# Fitting a nanobody to a PTS EIIB domain

The site on this target, a PTS EIIB type-3 domain-containing protein from the Terrabacteria group, mixes greasy and polar chemistry at close quarters. Leucines and a methionine lie among hydroxyls, backbone groups and positive charges, so a binder has to cover the former without stranding the latter away from water. All the structures and binding effects described here come from computation, and none has been measured at the bench.

Target sequence: MNILLVCAAGLSTSLLVNKMKASLTEEQKGWRIEAHPIAETADFINDFDVILLGPQVGHKLNAVKKDFESYNKPIAVINPVDYGMGRGKEVVEFAAKLYREQ

Starting nanobody, a VHH of 125 residues: QVQLVESGGGSVQAGGSLRLSCAASGKGIRVIRFGWFRQAPGKEREGVAALFADDGIRYYADSVKGRFTVSLDNAKNTVYLQMNSLKPEDTALYYCAAEVLDEGDTDPENSTDYWGQGTQVTVSA

Structure prediction before any mutation:
């Protein structure tokens, strides 16, 4: 499963991605986790299964859902405290749940 | 070795206020993030608020936004949670968490997470 984080560029996002990768289990080996600027979503969305917005761009959720609804991929905002505390395992679990329940 | 000690919990009527404190102790450490979490009986632990110490950016759960404020006293290595307009659904055991680096270490991947023992908050209808 491939997870795309879209956000404003910044250190907080890079740290979260690293913690997410470090939390991956043997069953999740080979999962891709990448962060890209929200403006580049169209360039990457085809390569990913789940789209997560950082809380700083969370107000754009409805616009992003509308723009990419034809892709039939789950799009949601990361829990602000999980993002703020760098809780990589919890964000991976959130993405996995979204994918299973679509 | 870092210890986190919460205080300020207690019982209050709905609409009331409480202020939680969490003091981080240890030699040669720098706290880079503080967080408040809570767990009600029979429920999963949830994040309440977080603060990034270097830039002061604060994060809140939607359920507490506008009512709770997280703040930091760097001189005391102490984080606070001001809880206003309390509701019965805020009843929980509240935990402090901190992400800590050794003093002088600039690589955040070398950080360690610490948790407090928790302090009880009870809000009566």
């Amino acid at each position: 499963m491939n997870i795309l984080l879209v956000c404003a560029a910044g250190l907080s996002t890079s740290l979260l991605v690293n913690k997410m990768k470090a939390s991956l289990t043997e069953e999740q080996k080979g999962w891709r986790i990448e962060a890209h600027p929200i403006a580049e979503t169209a360039d990457f969305i085809n390569d990913f299964d789940v789209i997560l917005l950082g809380p700083q761009v969370g107000h754009k959720l409805n616009a992003v859902k509308k723009d990419f609804e034809s892709y039939n991929k789950p799009i949601a905002v990361i829990n602000p405290v999980d993002y703020g505390m760098g809780r990589g395992k919890e964000v991976v679990e959130f993405a996995a749940k979204l994918y299973r329940e679509q | 070795q870092v210890q986190l000690v919460e205080s300020g919990g207690g019982s209050v009527q709905a609409g009331g206020s409480l202020r939680l404190s969490c003091a981080a102790s240890g030699k040669g450490i720098r706290v880079i993030r503080f967080g408040w979490f809570r767990q009600a009986p029979g429920k999963e632990r949830e994040g309440v608020a977080a603060l990034f110490a270097d830039d002061g950016i604060r994060y809140y759960a939607d359920s507490v936004k506008g009512r709770f404020t997280v703040s930091l006293d760097n001189a005391k290595n102490t984080v606070y949670l001001q809880m206003n307009s309390l509701k019965p659904e805020d009843t929980a055991l509240y935990y402090c968490a901190a992400e800590v680096l050794d003093e002088g270490d600039t690589d955040p991947e070398n950080s360690t997470d610490y948790w407090g023992q928790g302090t009880q908050v009870t809000v009566s209808a």

Numbering runs sequentially along each chain and follows no antibody scheme. Each step mutates the parent, meaning the best design up to that point, and is judged against it.

At the outset, the nanobody's R33 in CDR1, framework F37, and A50 in CDR2 gather around the target's M85, with Y59 of CDR2 on a neighbouring patch. CDR3 reaches a target helix, where its E99 forms a salt bridge with K19, its P108 rests on L15 and its E109 hydrogen-bonds to N18.

## The surface around the target's G84 and M85

Step 1 combines A50G and Y59W, and the model says they weaken the interface. In the parent, A50 sits against the target's G84 and M85, while Y59 covers P55, P80, Y83 and G84. The variant cannot be placed reliably on the target. Losing a methyl group could leave a gap, and an indole could be too broad for the tyrosine's seat, but the two effects cannot be separated.

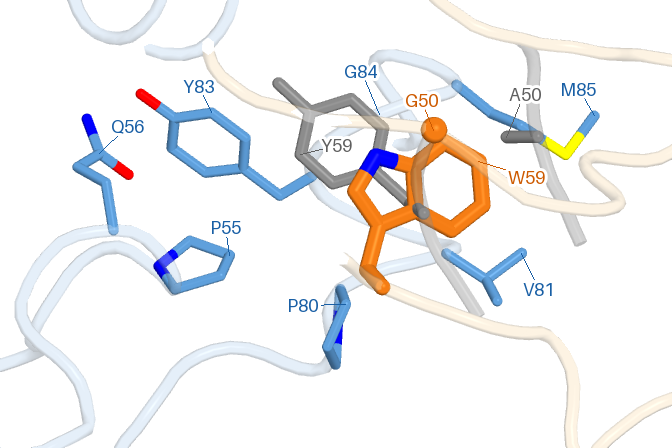
Y59W and A50G beside the target's P55, P80, Y83, G84 and M85, with old side chains in gray, new ones in orange and target residues in blue. The close-ups each come from a single predicted structure, whose polar contacts are dashed; the text follows the consensus of the predictions, so the two can differ.

Step 2 swaps in R33W, which is expected to leave a weaker binder. The arginine hydrogen-bonds to the backbone of the target's G84 and leans on M85. With tryptophan, no dependable binding mode emerges, perhaps because a rigid ring cannot bring its donor to the same spot.

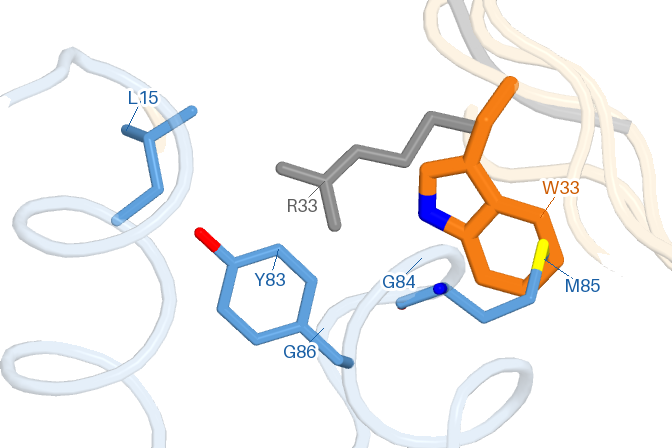
R33W, overlaid on the earlier design's pose, near the target's L15, G84 and M85.

In step 3, the computed outcome of R33T with E109D is a less stable complex. Both mutations shorten a hydrogen-bonding side chain, one serving the target's G84 backbone and the other N18. Either may now fall short, though the variant's position is too uncertain to tell.

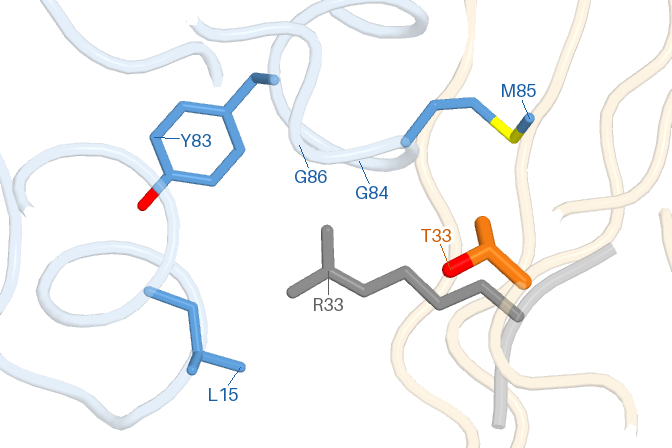
R33T beside the target's L15, G84 and M85.

Step 4 is F34Y, and the model has it weakening the interface. F34 only grazes the target's M85, yet adding a hydroxyl leaves the docking in doubt. The contacts do not explain this.

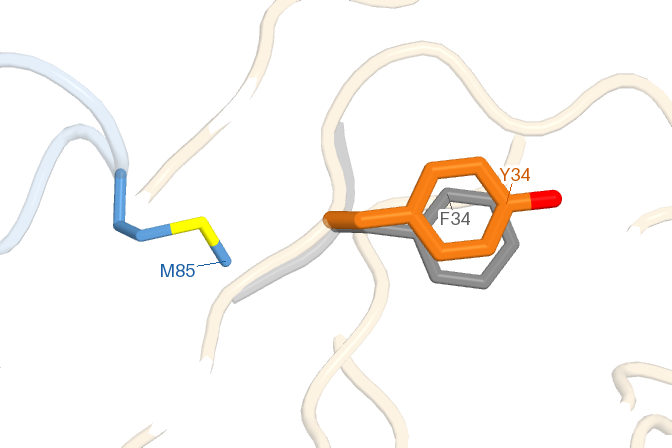
F34Y and the target's M85.

Step 5 tries R33M and gives a weaker predicted binder, again with no trustworthy placement. Methionine resembles the aliphatic stem that arginine lays against the target's M85, but it offers no donor to G84. Greasy contact alone seems insufficient at this position.

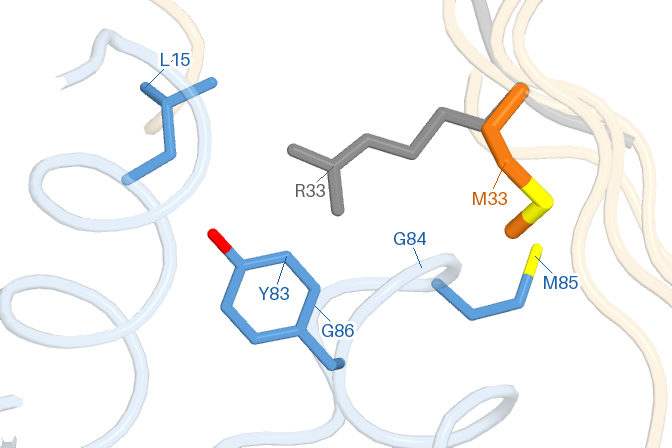
R33M, superposed on the earlier design's pose, with the target's L15, G84 and M85.

Step 6, Y59R, destabilizes the modelled complex and leaves its geometry unresolved. The tyrosine lies against the target's P55, P80, Y83 and G84, and proline rings are good partners for an aromatic face. A flexible, charged chain is probably a poor substitute. The parent is still the starting design.

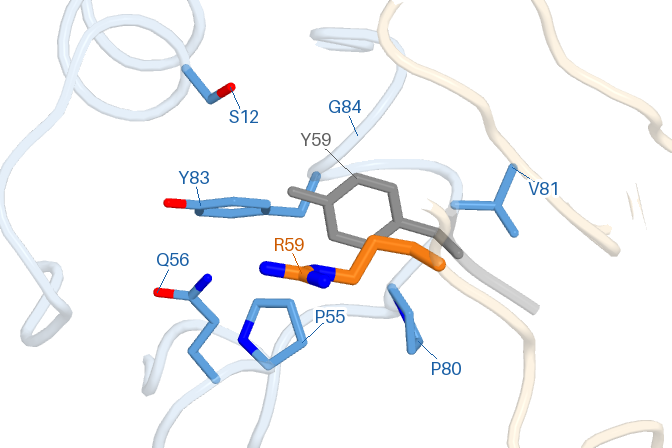
Y59R next to the target's P55, P80, Y83 and G84.

## The helical face and the loops that meet it

Step 7 makes D105T in CDR3, and the model says it strengthens the interface. Neither side chain keeps in touch with the target, but the nanobody's E109 gains packing against the target's N18. The effect is presumably indirect, through the shape or charge of the loop. D105T is carried forward.

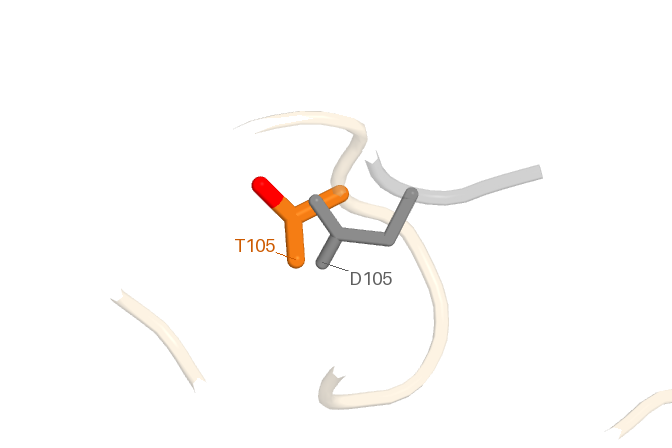
D105T, with no target residue near enough to be drawn.

Step 8 swaps in F34L, G35A, F52I and Y59R, leaving a much weaker predicted binder. In the parent, positions 34 and 35 skim the target's M85, F52 covers L11 and L15, and Y59 holds its proline-lined patch. The variant loses three aromatic rings and finds no convincing pose. Y59R is already unfavourable alone, but the others' share is unknown.

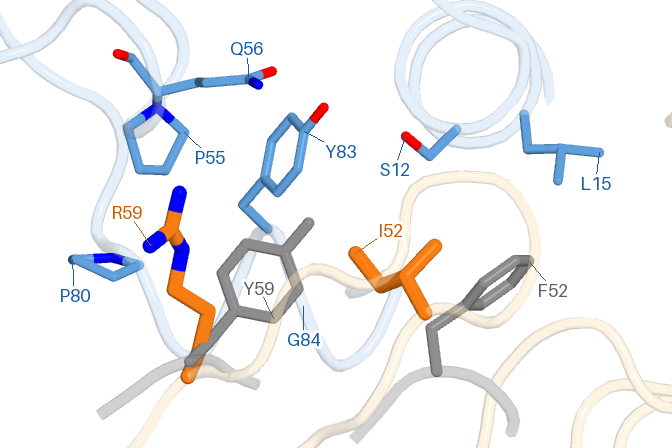
Y59R and F52I with the target's L15, P55, P80, Y83 and G84.

For step 9, the computed outcome of R33Q, G35F, A50Y and F52M is a strongly destabilized complex, with no reliable placement. Large rings replace two tiny residues bordering the target's M85, so crowding is a likely cause. The step also removes F52 from the target's leucines and replaces R33, which in this parent bonds to the M85 backbone, so no single mutation can be blamed.

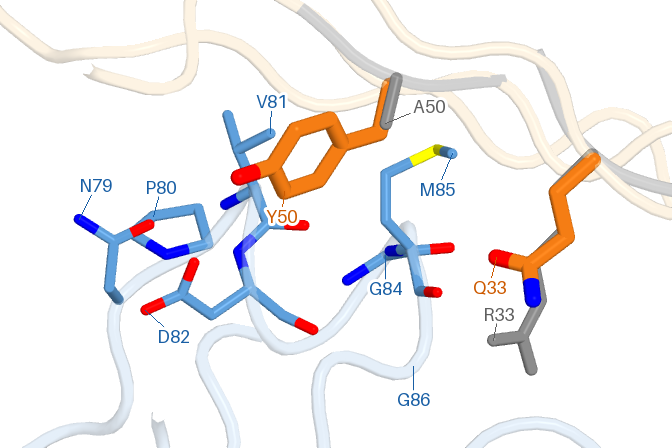
R33Q and A50Y, laid onto the earlier design's pose, near the target's V81, G84 and M85.

Step 10 pairs D55E with P108I, and the model finds a stronger interface. D55 has no lasting contact, whereas the longer glutamate hydrogen-bonds to the target's S12. Isoleucine takes over proline's contact with L15, a natural match of branched hydrocarbons, while the nanobody's E109 gives up its packing against N18. Either mutation could account for the gain, and both enter the parent.

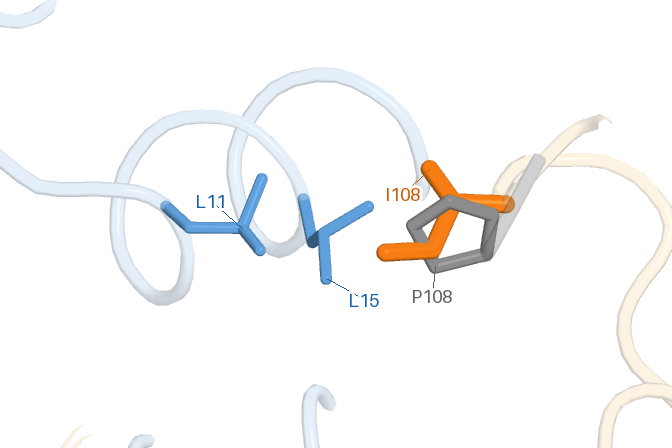
P108I beside the target's L11 and L15.

Swapping in S111T at step 11 gives a stronger predicted binder, and it is kept. Serine and threonine both just brush the target's K19, but the nanobody's nearby E109 now lies against L15 and N18. The branched side chain may steady this stretch of CDR3 against the helix.

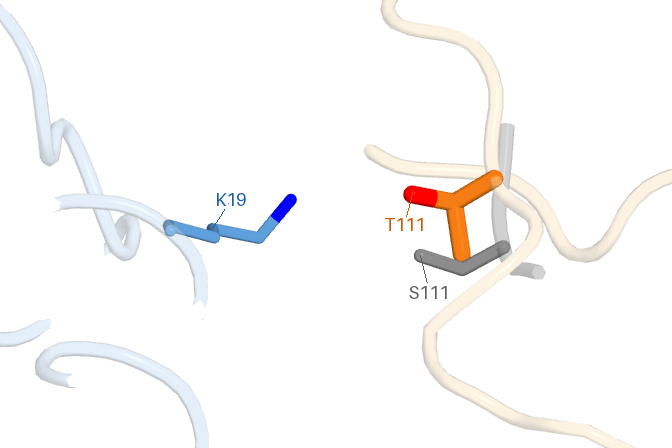
S111T and the target's K19.

Step 12 brings R33N, F34Y, E99N and L101W together, and they stabilize the modelled complex. In the parent, R33 touches the target's L15 and M85 and bonds to the G84 backbone, but its charge sits close to that of K19. N33 keeps the G84 bond and the M85 contact without the repulsion. N99 gives up the salt bridge to K19, instead touching L15 and bonding to the M85 backbone. W101 reaches the target's L11, where leucine had no stable contact, and Y34 remains marginal to M85.

The neighbours adjust as well. The nanobody's I32 gains L11, F52 exchanges L15 for G84, I108 exchanges L11 for S14, and E55 loses a bond to the L11 backbone. Removing both charges near K19 while covering L11 is a plausible explanation, though no mutation is isolated. All four go forward, including F34Y, which was unfavourable alone in the starting design.

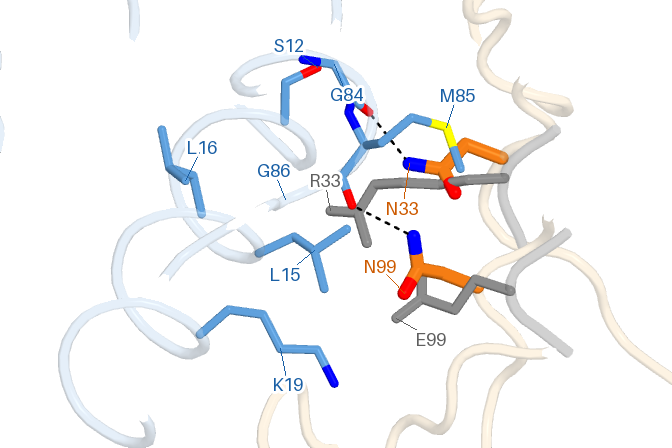
R33N and E99N among the target's L15, K19, G84 and M85.

## Around the target's L11, S12 and M85

In step 13, the model says G35A with Y59M greatly weakens the interface. Alanine makes firmer contact with the target's M85 than glycine does, and the nanobody's A97 joins it, but A50 loses M85 and I32 loses L11. M59 still touches P55, P80 and Y83 and adds Q56, yet lacks the tyrosine's G84 contact and its hydrogen bond to S12. Even relief of a repulsion between the nanobody's R45 and the target's R87 does not compensate. The added methyl, the missing ring or both may shift the fit.

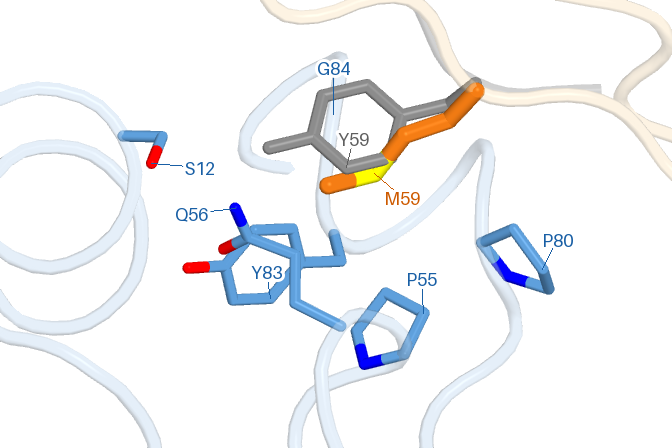
Y59M with the target's S12, P55, Q56, P80, Y83 and G84.

Step 14 swaps in Y34V and F52D, for a weaker predicted binder. Position 34 stays at the fringe of the target's M85. D52 hydrogen-bonds to S12 but gives up the ring's packing against L11, S12 and G84. The nanobody's D113 gains a salt bridge to K19, while W101 leaves L11 and the bonds from Y59 to S12 and N99 to M85 disappear. The new polar contacts apparently do not repay these losses.

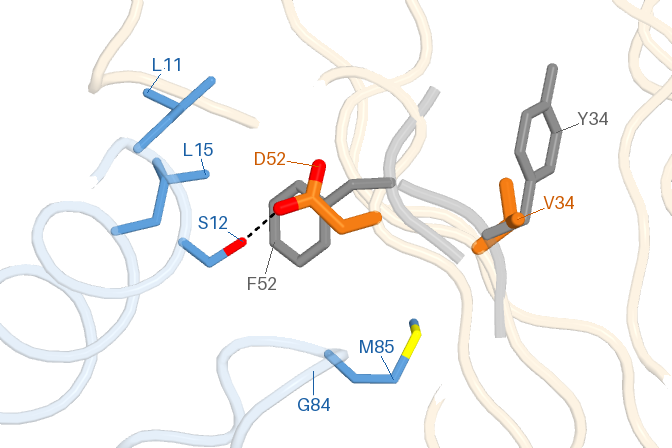
F52D and Y34V near the target's L11, S12, G84 and M85.

The computed outcome of step 15, I32W with Y59V, is a far less stable complex whose arrangement is uncertain. Tryptophan may be too bulky where I32 meets the target's L11. Valine, meanwhile, has neither the tyrosine's hydroxyl for S12 nor its broad face for P55, P80, Y83 and G84.

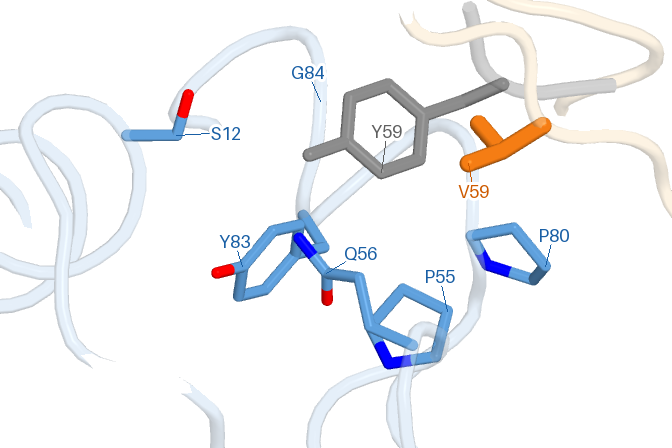
Y59V beside the target's S12, P55, P80, Y83 and G84.

Step 16 makes I32Y and F52W, which the model says weaken the interface severely. Y32 meets the target's L15 instead of L11. W52 keeps S12 and hydrogen-bonds to the G84 backbone, but also leaves L11, as does W101. N99 loses L15, and the repulsion between the nanobody's R45 and the target's R87 goes away. The larger rings seem to disrupt the hydrophobic cluster around L11.

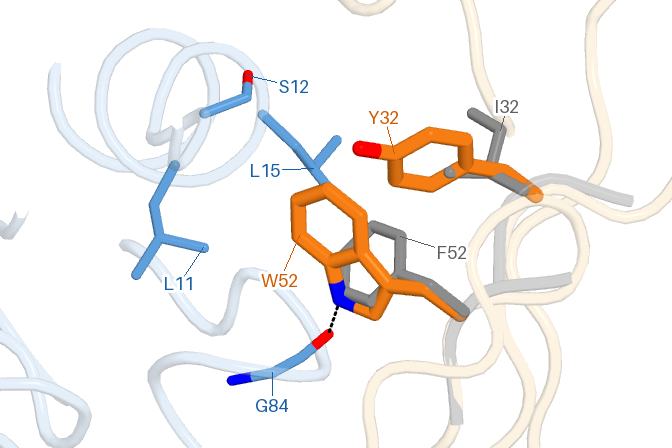
F52W and I32Y with the target's L11, S12, L15 and G84.

Swapping in R58P and E109S at step 17 yields a stronger predicted binder, and both are retained. Position 58 makes no persistent contact before or after, and position 109 now only skims the target's N18 with either side chain. Y59 actually loses its bond to S12, and I108 loses both its S14 contact and its backbone bond to N18. The contacts do not account for the gain, although proline might stiffen CDR2.

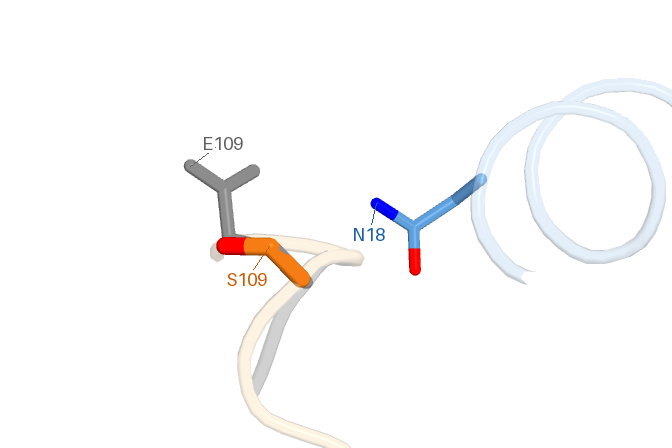
E109S and the target's N18.

Step 18, F52Y, destabilizes the modelled complex. Phenylalanine touches the target's L11, S12 and G84, whereas tyrosine touches L15 and G84. The nanobody's I32 and W101 both come off L11, and S109 replaces I108 against N18. This mutation stands alone, so it suggests that even an added hydroxyl is enough to unsettle the ring and its neighbours.

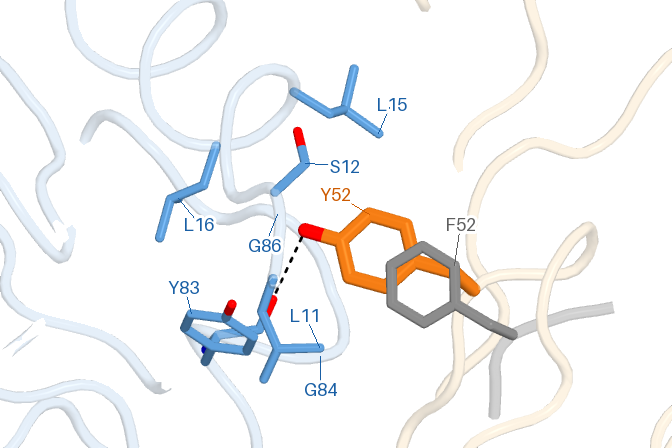
F52Y among the target's L11, S12, L15 and G84.

Step 19 is Y34P, and the model says it weakens the interface sharply. Proline is as peripheral to the target's M85 as tyrosine is, but N33 next door loses its bond to G84, F52 loses G84 and I32 loses L11. New contacts from A50 to V81 and from N99 to K19 do not make up for this. Proline lacks a backbone NH and probably distorts the strand that presents I32 and N33.

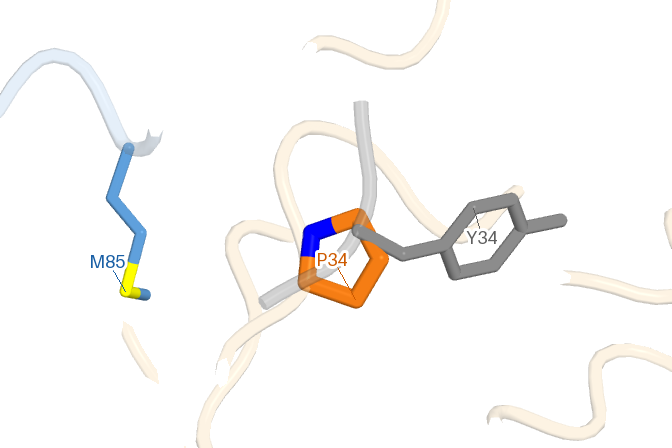
Y34P and the target's M85.

## The complex as a whole

The best design is the one from step 17. It carries R33N, F34Y, D55E, R58P, E99N, L101W, D105T, P108I, E109S and S111T. It is predicted to bind far better than the starting nanobody, and its interface is modelled with confidence.

Final sequence: QVQLVESGGGSVQAGGSLRLSCAASGKGIRVINYGWFRQAPGKEREGVAALFADEGIPYYADSVKGRFTVSLDNAKNTVYLQMNSLKPEDTALYYCAANVWDEGTTDISNTTDYWGQGTQVTVSA

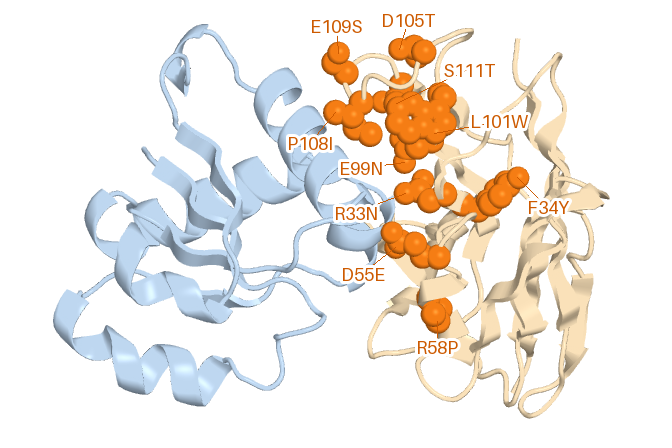
The whole final complex, with the target in pale blue, the nanobody in pale orange and the side chains that differ from the start as orange spheres.

## What this target asks of a binder

The predictions favor a close hydrophobic cover over the target's L11, supplied by the nanobody's I32, F52 and W101, with I108 against L15 and N18. Position 52 does best as phenylalanine, and every variant with a larger ring at 32 or 52 fares worse. Position 59 does best as tyrosine, lying across P55, P80, Y83 and G84, although only the arginine substitution is tested alone.

Around the target's G84 and M85, the models favor neutral side chains that hydrogen-bond to the backbone, namely N33 and N99, introduced together. Polarity alone may not suffice at 33, since variants with threonine or glutamine lose ground. The nanobody's G35 and A50 appear best left as they are, on evidence from combined mutations. Framework F37 covers the target's V81, M85 and R87, and W115 lies against R87, though neither is varied. The target's K19 is met by hydrogen bonds from T111, so the original salt bridge appears dispensable.

The predictions argue against proline at 34, added bulk beside the target's M85, and any new polar contact that comes at the cost of uncovering L11.